The target was a bacterial 3-aminobutyryl-CoA ammonia lyase.

Target sequence: MTEAFLRVRVGSEDAHYGTIAAGAFVMQLFGDLATEITVRRDGDEGLLRAYESVEFLAPVRPGDFLECRARMIREGKTSRTFAAEAWKVVTTRQDLGESAADVLEEPVLVARAVGTTVVQAHLQRKTGAGAGSDRASS

Starting nanobody, numbered sequentially: QVQLVESGGGLVRTGGSLRLSCAASGSNSFISAAKWYRQAPGLQREWIATIFPGFPDYYASSVEGRFTGSRENEETVYLYLNNLEPEDTAVYYCEVVIEGKTDNYWGQGTQVTVSS

Predicted starting complex, target first:
């Protein structure tokens, strides 16, 4: 099963319009996960082709901690489709003080997406079950 | 359509154990997260665990150390309930997040009864 995971603290530079993190930041995290998936599957970083769905379900602010997960859910000859999720696990509590924060008991789903990367056949250095057809460039 | 079924409830004595099951059927869907809740009569529904198959899980403080999640396969998640106490008596529900779907899915619940 090809999977990828990252955990990040949201920085102030990732905010948009002051205190809310931009959706572009979350999409960057999903892009990083997609790259790891194609590295694991194919030995290549691939090229993100498209998203078929993206949902932003809850706000994210500087100082929040996210755990992001992705899994390859379909594959074709050159395409690798992944599903990705971002879950908030630590929240800032600026209502209680400038530096206040809580570890959330229940993680909160804040975004999810389905996207596709492409790895051209000549760049693929692995085959699923590890069959020995690793073709070096000639 | 995806349908969700919780099972594995029953009557046990204090200190006993049960294994709850949360199974998605009707498609080849991968459960990316299984959120477990419980509701005792007259009380509000309480979150108790979120199981992320293949990744670290999260537990409410009231059950941490006693309850443990695991994956049977891509479509089934278990919750092991250990060292059960009468206060654990409730209907247990599972809400799942399915990869590639836009909605979450809930089951009908499974009753757990812990006797003294």
């Amino acid at each position: 099963m090809t999977e990828a995971f990252l955990r990040v603290r949201v920085g102030s530079e990732d905010a948009h319009y002051g205190t809310i993190a931009a959706g572009a930041f979350v999409m960057q995290l999903f892009g990083d996960l997609a790259t790891e998936i194609t590295v694991r599957r194919d030995g290549d970083e691939g090229l993100l082709r498209a998203y078929e769905s993206v949902e932003f379900l809850a706000p994210v602010r500087p100082g929040d901690f996210l755990e992001c997960r992705a899994r390859m859910i379909r594959e074709g000859k050159t395409s690798r489709t992944f599903a990705a999720e971002a879950w908030k696990v630590v929240t800032t509590r600026q209502d209680l003080g400038e530096s206040a924060a809580d570890v959330l008991e229940e993680p909160v789903l804040v975004a999810r997406a389905v996207g596709t990367t492409v790895v051209q056949a000549h760049l693929q250095r692995k085959t699923g079950a590890g069959a020995g057809s690793d073709r070096a460039s000639s | 359509q995806v349908q969700l079924v919780e099972s594995g409830g029953g009557l046990v004595r204090t200190g006993g154990s049960l294994r709850l099951s949360c199974a998605a059927s009707g498609s080849n869907s991968f459960i990316s997260a299984a959120k477990w809740y419980r509701q005792a009569p007259g009380l509000q529904r309480e979150w108790i665990a979120t199981i992320f198959p293949g990744f670290p899980d999260y537990y409410a403080s009231s059950v941490e150390g006693r309850f443990t999640g695991s994956r049977e396969n891509e479509e089934t998640v278990y919750l092991y309930l250990n060292n059960l106490e009468p206060e654990d008596t409730a209907v247990y529900y599972c809400e799942v997040v399915i990869e590639g779907k836009t909605d979450n899915y809930w089951g009908q619940g499974t009753q757990v009864t812990v006797s003294s």

Nothing was measured in the laboratory; all structures and effects on binding were computed.

The predicted effect of F30L+G54Q was to reduce binding sharply relative to the starting sequence. F30, in CDR1, had rested against target M1 and R71, while G54, in CDR2, had only grazed target E3. The variant could not be placed reliably, so its contacts were unknown and neither edit could be singled out. The starting sequence remained the parent.

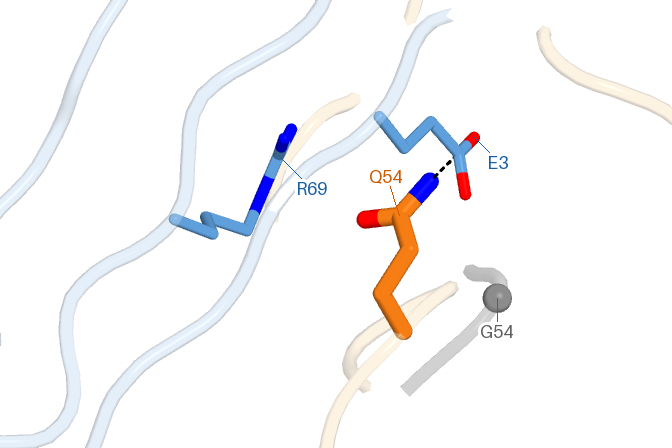
G54Q near target E3 and R69, with the old side chain in gray, the new in orange and target residues in blue. The close-ups each come from a single predicted structure, whose polar contacts are dashed; some don't hold up in repeat predictions, and the text doesn't count them.

P53S+G54V likely disfavored complex formation. Both CDR2 positions turned from glancing contact with target E3 toward target R69, which serine brushed and valine packed against. Binder F55 gained target E67 and C68 but lost E3, and binder F30 and Y58 also gave up packing. Replacing proline and glycine together may have reshaped the loop at a net cost. The edits were discarded.

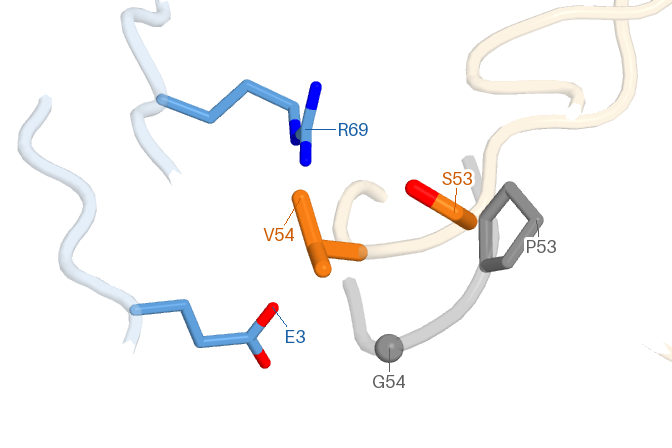
P53S+G54V beside target E3 and R69.

The F30Y+T102F variant was modelled to bind far less tightly than the parent sequence. Y30 kept target R71 but lost M1. In CDR3, F102 retained the threonine's backbone hydrogen bond to target R112 and added packing on target E55. These modest changes did not explain so large a loss, and neither edit was kept.

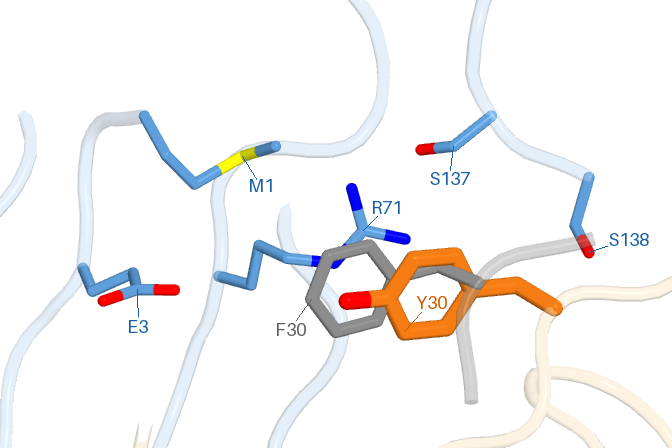
F30Y with target M1, E3 and R71.

G54V+E99D was predicted to enhance affinity over the parent sequence. In CDR3, E99 had formed a salt bridge with target R71 and lain against I73 and A83. The shorter aspartate bridged both target R69 and R71, although it left I73 and approached the like charge of E85. V54 packed on target F5 and R69, while binder F55 shifted from target E3 and F5 toward E67 and C68. Pairing one carboxylate with neighboring arginines plausibly helped, but the valine's share could not be separated. This variant became the parent sequence.

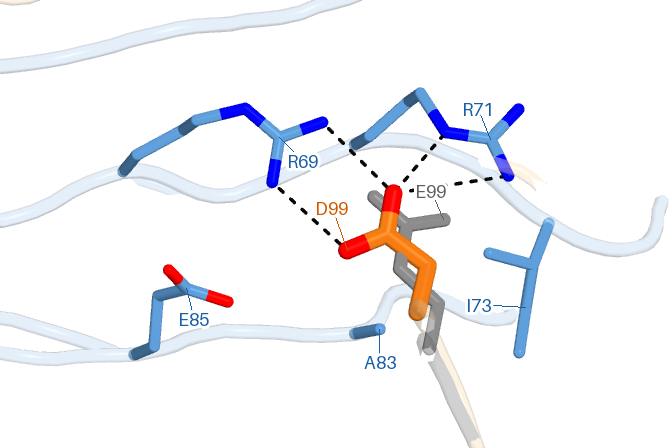
E99D among target R69, R71, I73, A83 and E85.

What Y58S+G100N did to predicted binding was to weaken it greatly. Y58, in CDR2, had hydrogen-bonded to target E67 and covered V89 and P107, a reach that serine probably could not match. G100, in CDR3, had lightly touched target I73, A83 and V114, where an added side chain might have been crowded. No dependable complex emerged to test either explanation, and the parent sequence stood.

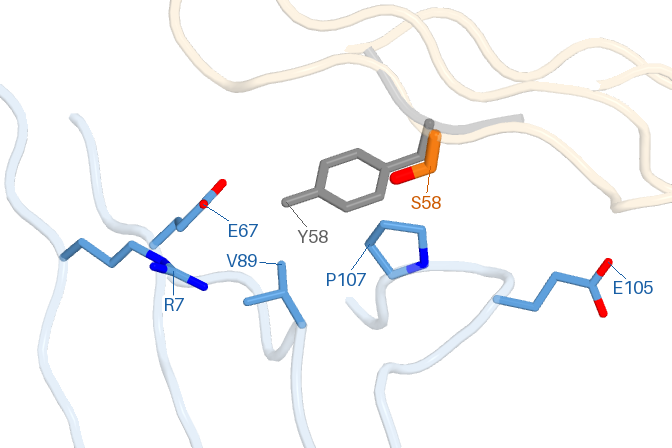
Y58S with target E67, V89 and P107.

Y58L+Y59G likely disfavored complex formation strongly, and was dropped. Leucine kept hydrophobic bulk at position 58 but could not hydrogen-bond to target E67. Y59 had scarcely met target E105, although replacing it with glycine could have loosened the nanobody's own structure. The binding mode was too uncertain to distinguish these possibilities.

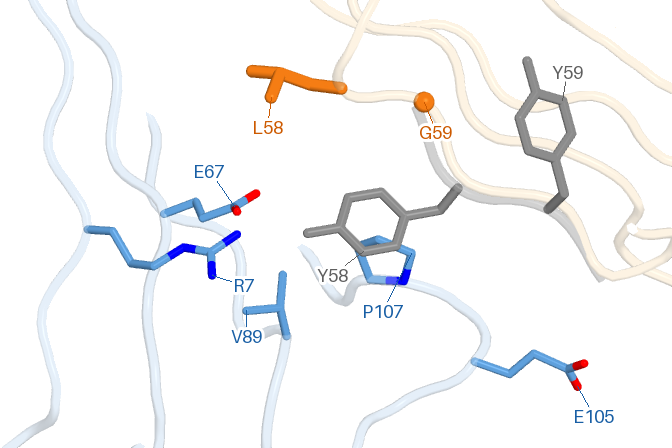
Y58L+Y59G, laid onto the earlier design's pose, near target E67, V89, E105 and P107.

The F52L+G100D variant was expected to bind much less tightly than the parent sequence. F52, in CDR2, had packed on target W87 and P107, ring-shaped side chains that suit an aromatic partner. Leucine removed that flat face, while aspartate put a charge beside the nonpolar target residues near G100. Either could have mattered, but the model gave no trustworthy arrangement. Both edits were set aside.

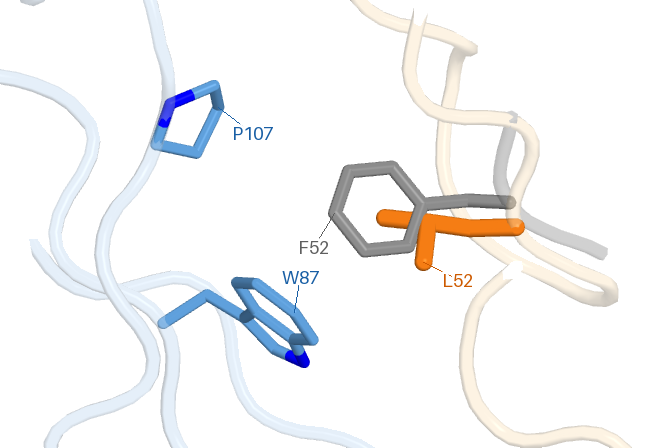
F52L beside target W87 and P107.

Y58R, compared with the parent sequence, was predicted to enhance affinity. Arginine replaced the tyrosine's hydrogen bond to target E67 with a salt bridge and still packed on P107, though V89 was no longer a contact. Because this edit stood alone, it suggested that the position needed no aromatic ring, and that a long side chain with a complementary charge served better. Y58R was carried forward.

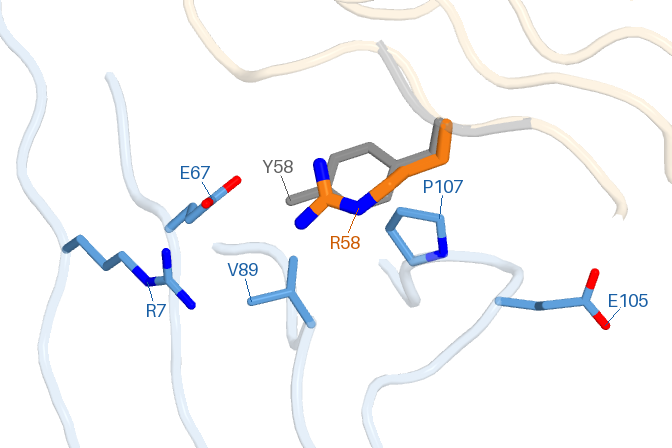
Y58R with target R7, E67, V89 and P107.

The computed effect of F30Q+F52I was a large reduction in binding. The edits removed the aromatic rings that had lain against target R71 (from position 30) and target W87 and P107 (from position 52). No convincing complex was obtained. Both positions had now lost their rings in repeated unfavorable variants, though never in isolation. The parent sequence was unchanged.

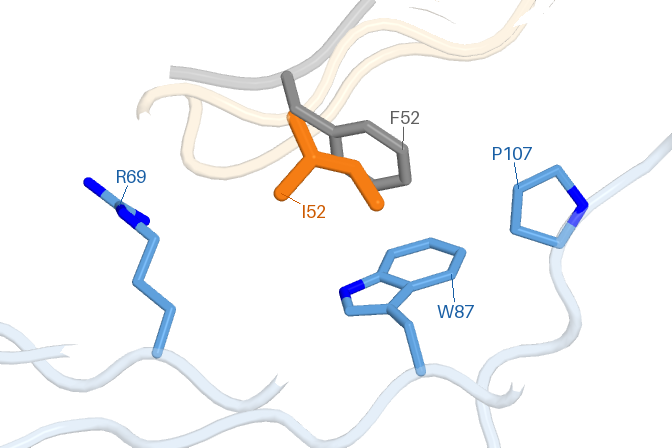
F52I near target R69, W87 and P107.

T102F likely left complex formation essentially unaffected. Threonine had packed on target E55 and made a backbone hydrogen bond to R112. Phenylalanine kept both and spread over the target's S53, V54, R112, A113 and V114, yet the broader contact brought no predicted gain, and it was not adopted. The earlier loss with F30Y+T102F therefore seemed to reflect Y30, the pairing or the different background.

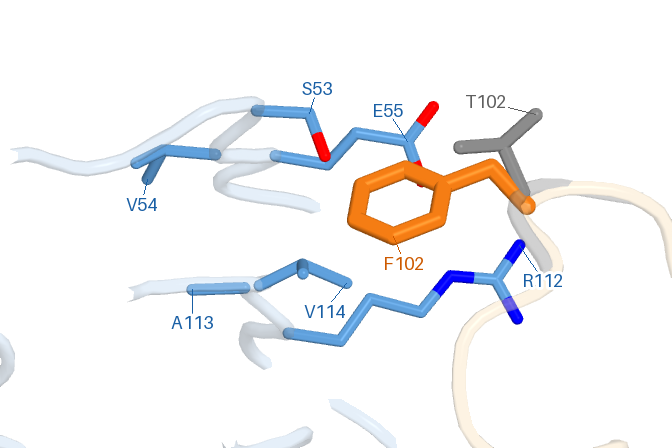
T102F with target S53, V54, E55, R112, A113 and V114.

The complex with the D99W+D103G variant was modelled as far weaker than that of the parent sequence. Tryptophan lay across target R69, A70, R71, A83 and E85 but forfeited the aspartate's salt bridges, and binder P53 and V54 lost their packing. Position 103 only skimmed target R112 before and after. Lost charge pairing was the likelier cause, although glycine could also have made CDR3 more flexible. The variant was not retained.

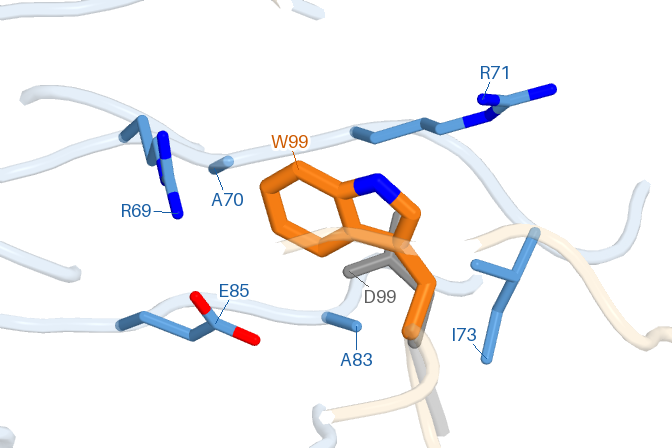
D99W among target R69, A70, R71, A83 and E85.

F55Y was predicted to reduce affinity severely relative to the parent sequence. F55, in CDR2, had sat against target E67, C68 and R69, and adding only a hydroxyl left the model unable to settle on a complex. The ring may have occupied a snug site with no room or hydrogen-bond partner for that group. Phenylalanine was kept.

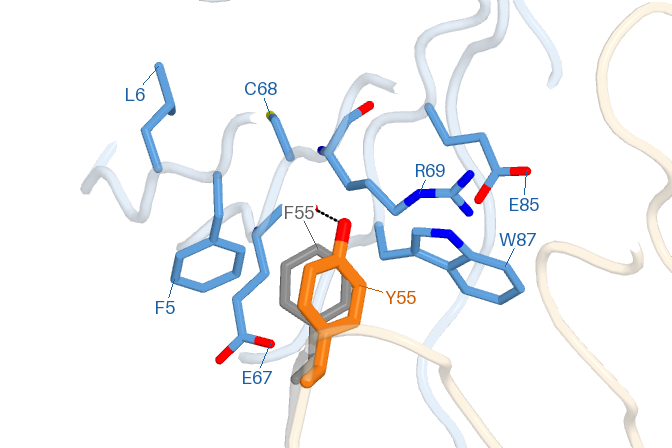
F55Y with target F5, E67, C68, R69 and W87.

What F30Y+P53S did to predicted binding was to improve it. Y30 preserved the ring's packing on target R71 and added a hydrogen bond to E3. Binder S53 exchanged the proline's packing on target R69 for hydrogen bonds to E3 and R69, while binder S32 gained contact with R69 and binder V54 with E3. Each edit had appeared in an unfavorable variant before, so the benefit probably depended on their pairing or on the edits accumulated since. This variant became the parent sequence.

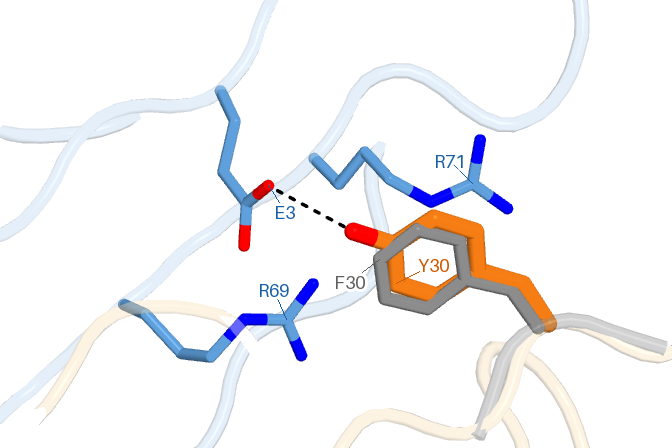
F30Y beside target E3, R69 and R71.

T102F+D103E likely made little difference to complex formation. F102 again covered the target strands around E55 and R112 and kept its backbone hydrogen bond, while E103 stayed as marginal to R112 as the aspartate had been. Binder S53 lost its hydrogen bond to target E3. Extra bulk at 102 again gave no apparent advantage, and the edits were left out.

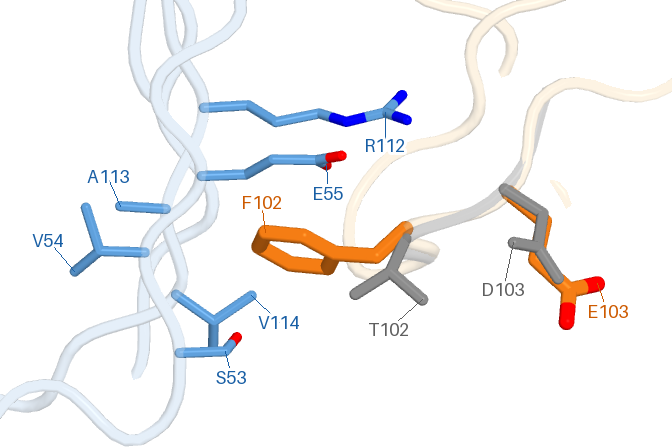
T102F+D103E with target S53, V54, E55, R112 and V114.

The K35R variant was expected to bind about as tightly as the parent sequence. K35, in CDR1, had formed a salt bridge with target E106, whereas arginine packed on target W87 instead. One interaction may have offset the other, and lysine was retained.

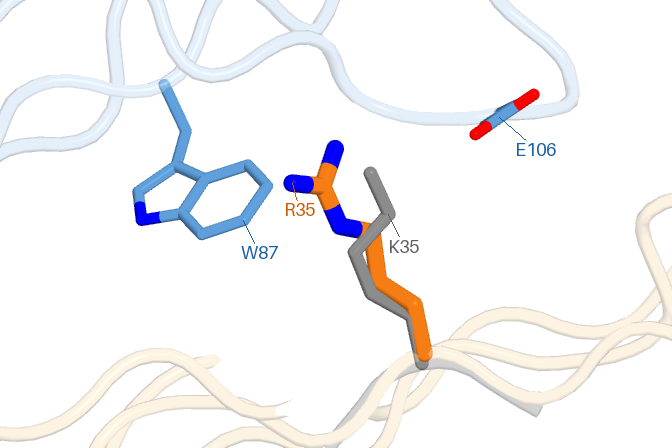
K35R with target W87 and E106.

V54L+Y59N, compared with the parent sequence, was predicted to reduce affinity. Leucine contacted the same target residues as valine (E3, F5 and R69), but neighboring binder S53 lost its hydrogen bonds to E3 and R69, perhaps displaced by the longer side chain. N59 gave up the tyrosine's faint contact with target E105, although binder S61 gained a hydrogen bond there. Neither edit was isolated or carried forward.

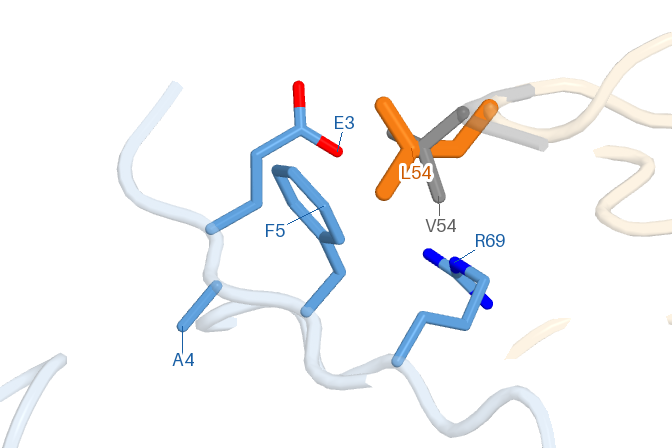
V54L beside target E3, A4, F5 and R69.

The best design carried F30Y+P53S+G54V+Y58R+E99D. It had a confidently modelled interface and was predicted to bind far better than the starting nanobody.

Final sequence: QVQLVESGGGLVRTGGSLRLSCAASGSNSYISAAKWYRQAPGLQREWIATIFSVFPDRYASSVEGRFTGSRENEETVYLYLNNLEPEDTAVYYCEVVIDGKTDNYWGQGTQVTVSS

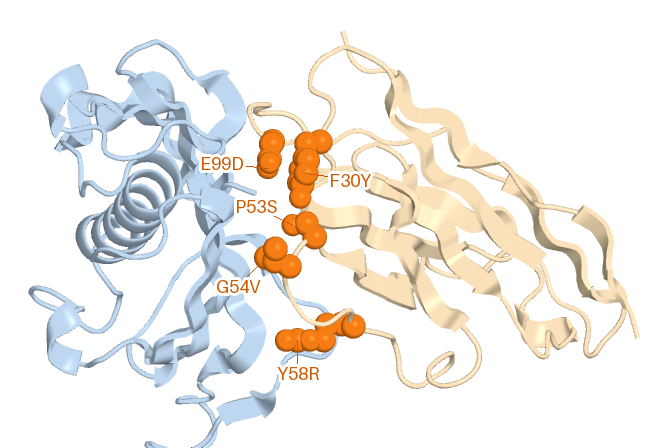
The final complex, with the target in pale blue, the binder in pale orange and side chains that differ from the start as orange spheres.

Overall, the predictions favored a binder that matched the charges along the target's strands while covering the surface around W87. The clearest preferences, each supported by a single edit, were arginine at binder position 58, opposite target E67, and phenylalanine at 55, against target E67, C68 and R69. Combined edits favored aspartate at 99 for target R69 and R71, tyrosine at 30 with serine at 53 for hydrogen bonds around target E3 and R69, and a compact valine at 54. Binder F52, on target W87 and P107, appeared best left aromatic. Binder S32, A33, V97, Y37, W47 and S61 supplied further contacts with target E85, W87, E105 and E106, but were never varied.

The predictions argued against a hydroxyl on the ring at 55. Less directly, since the edits were paired, they discouraged removing the rings at 30, 52 or 59, placing serine or leucine at 58, trading the charge at 99 for bulk, or replacing G100. Position 35 tolerated either lysine or arginine, and a larger side chain at 102 added contact without improving predicted binding.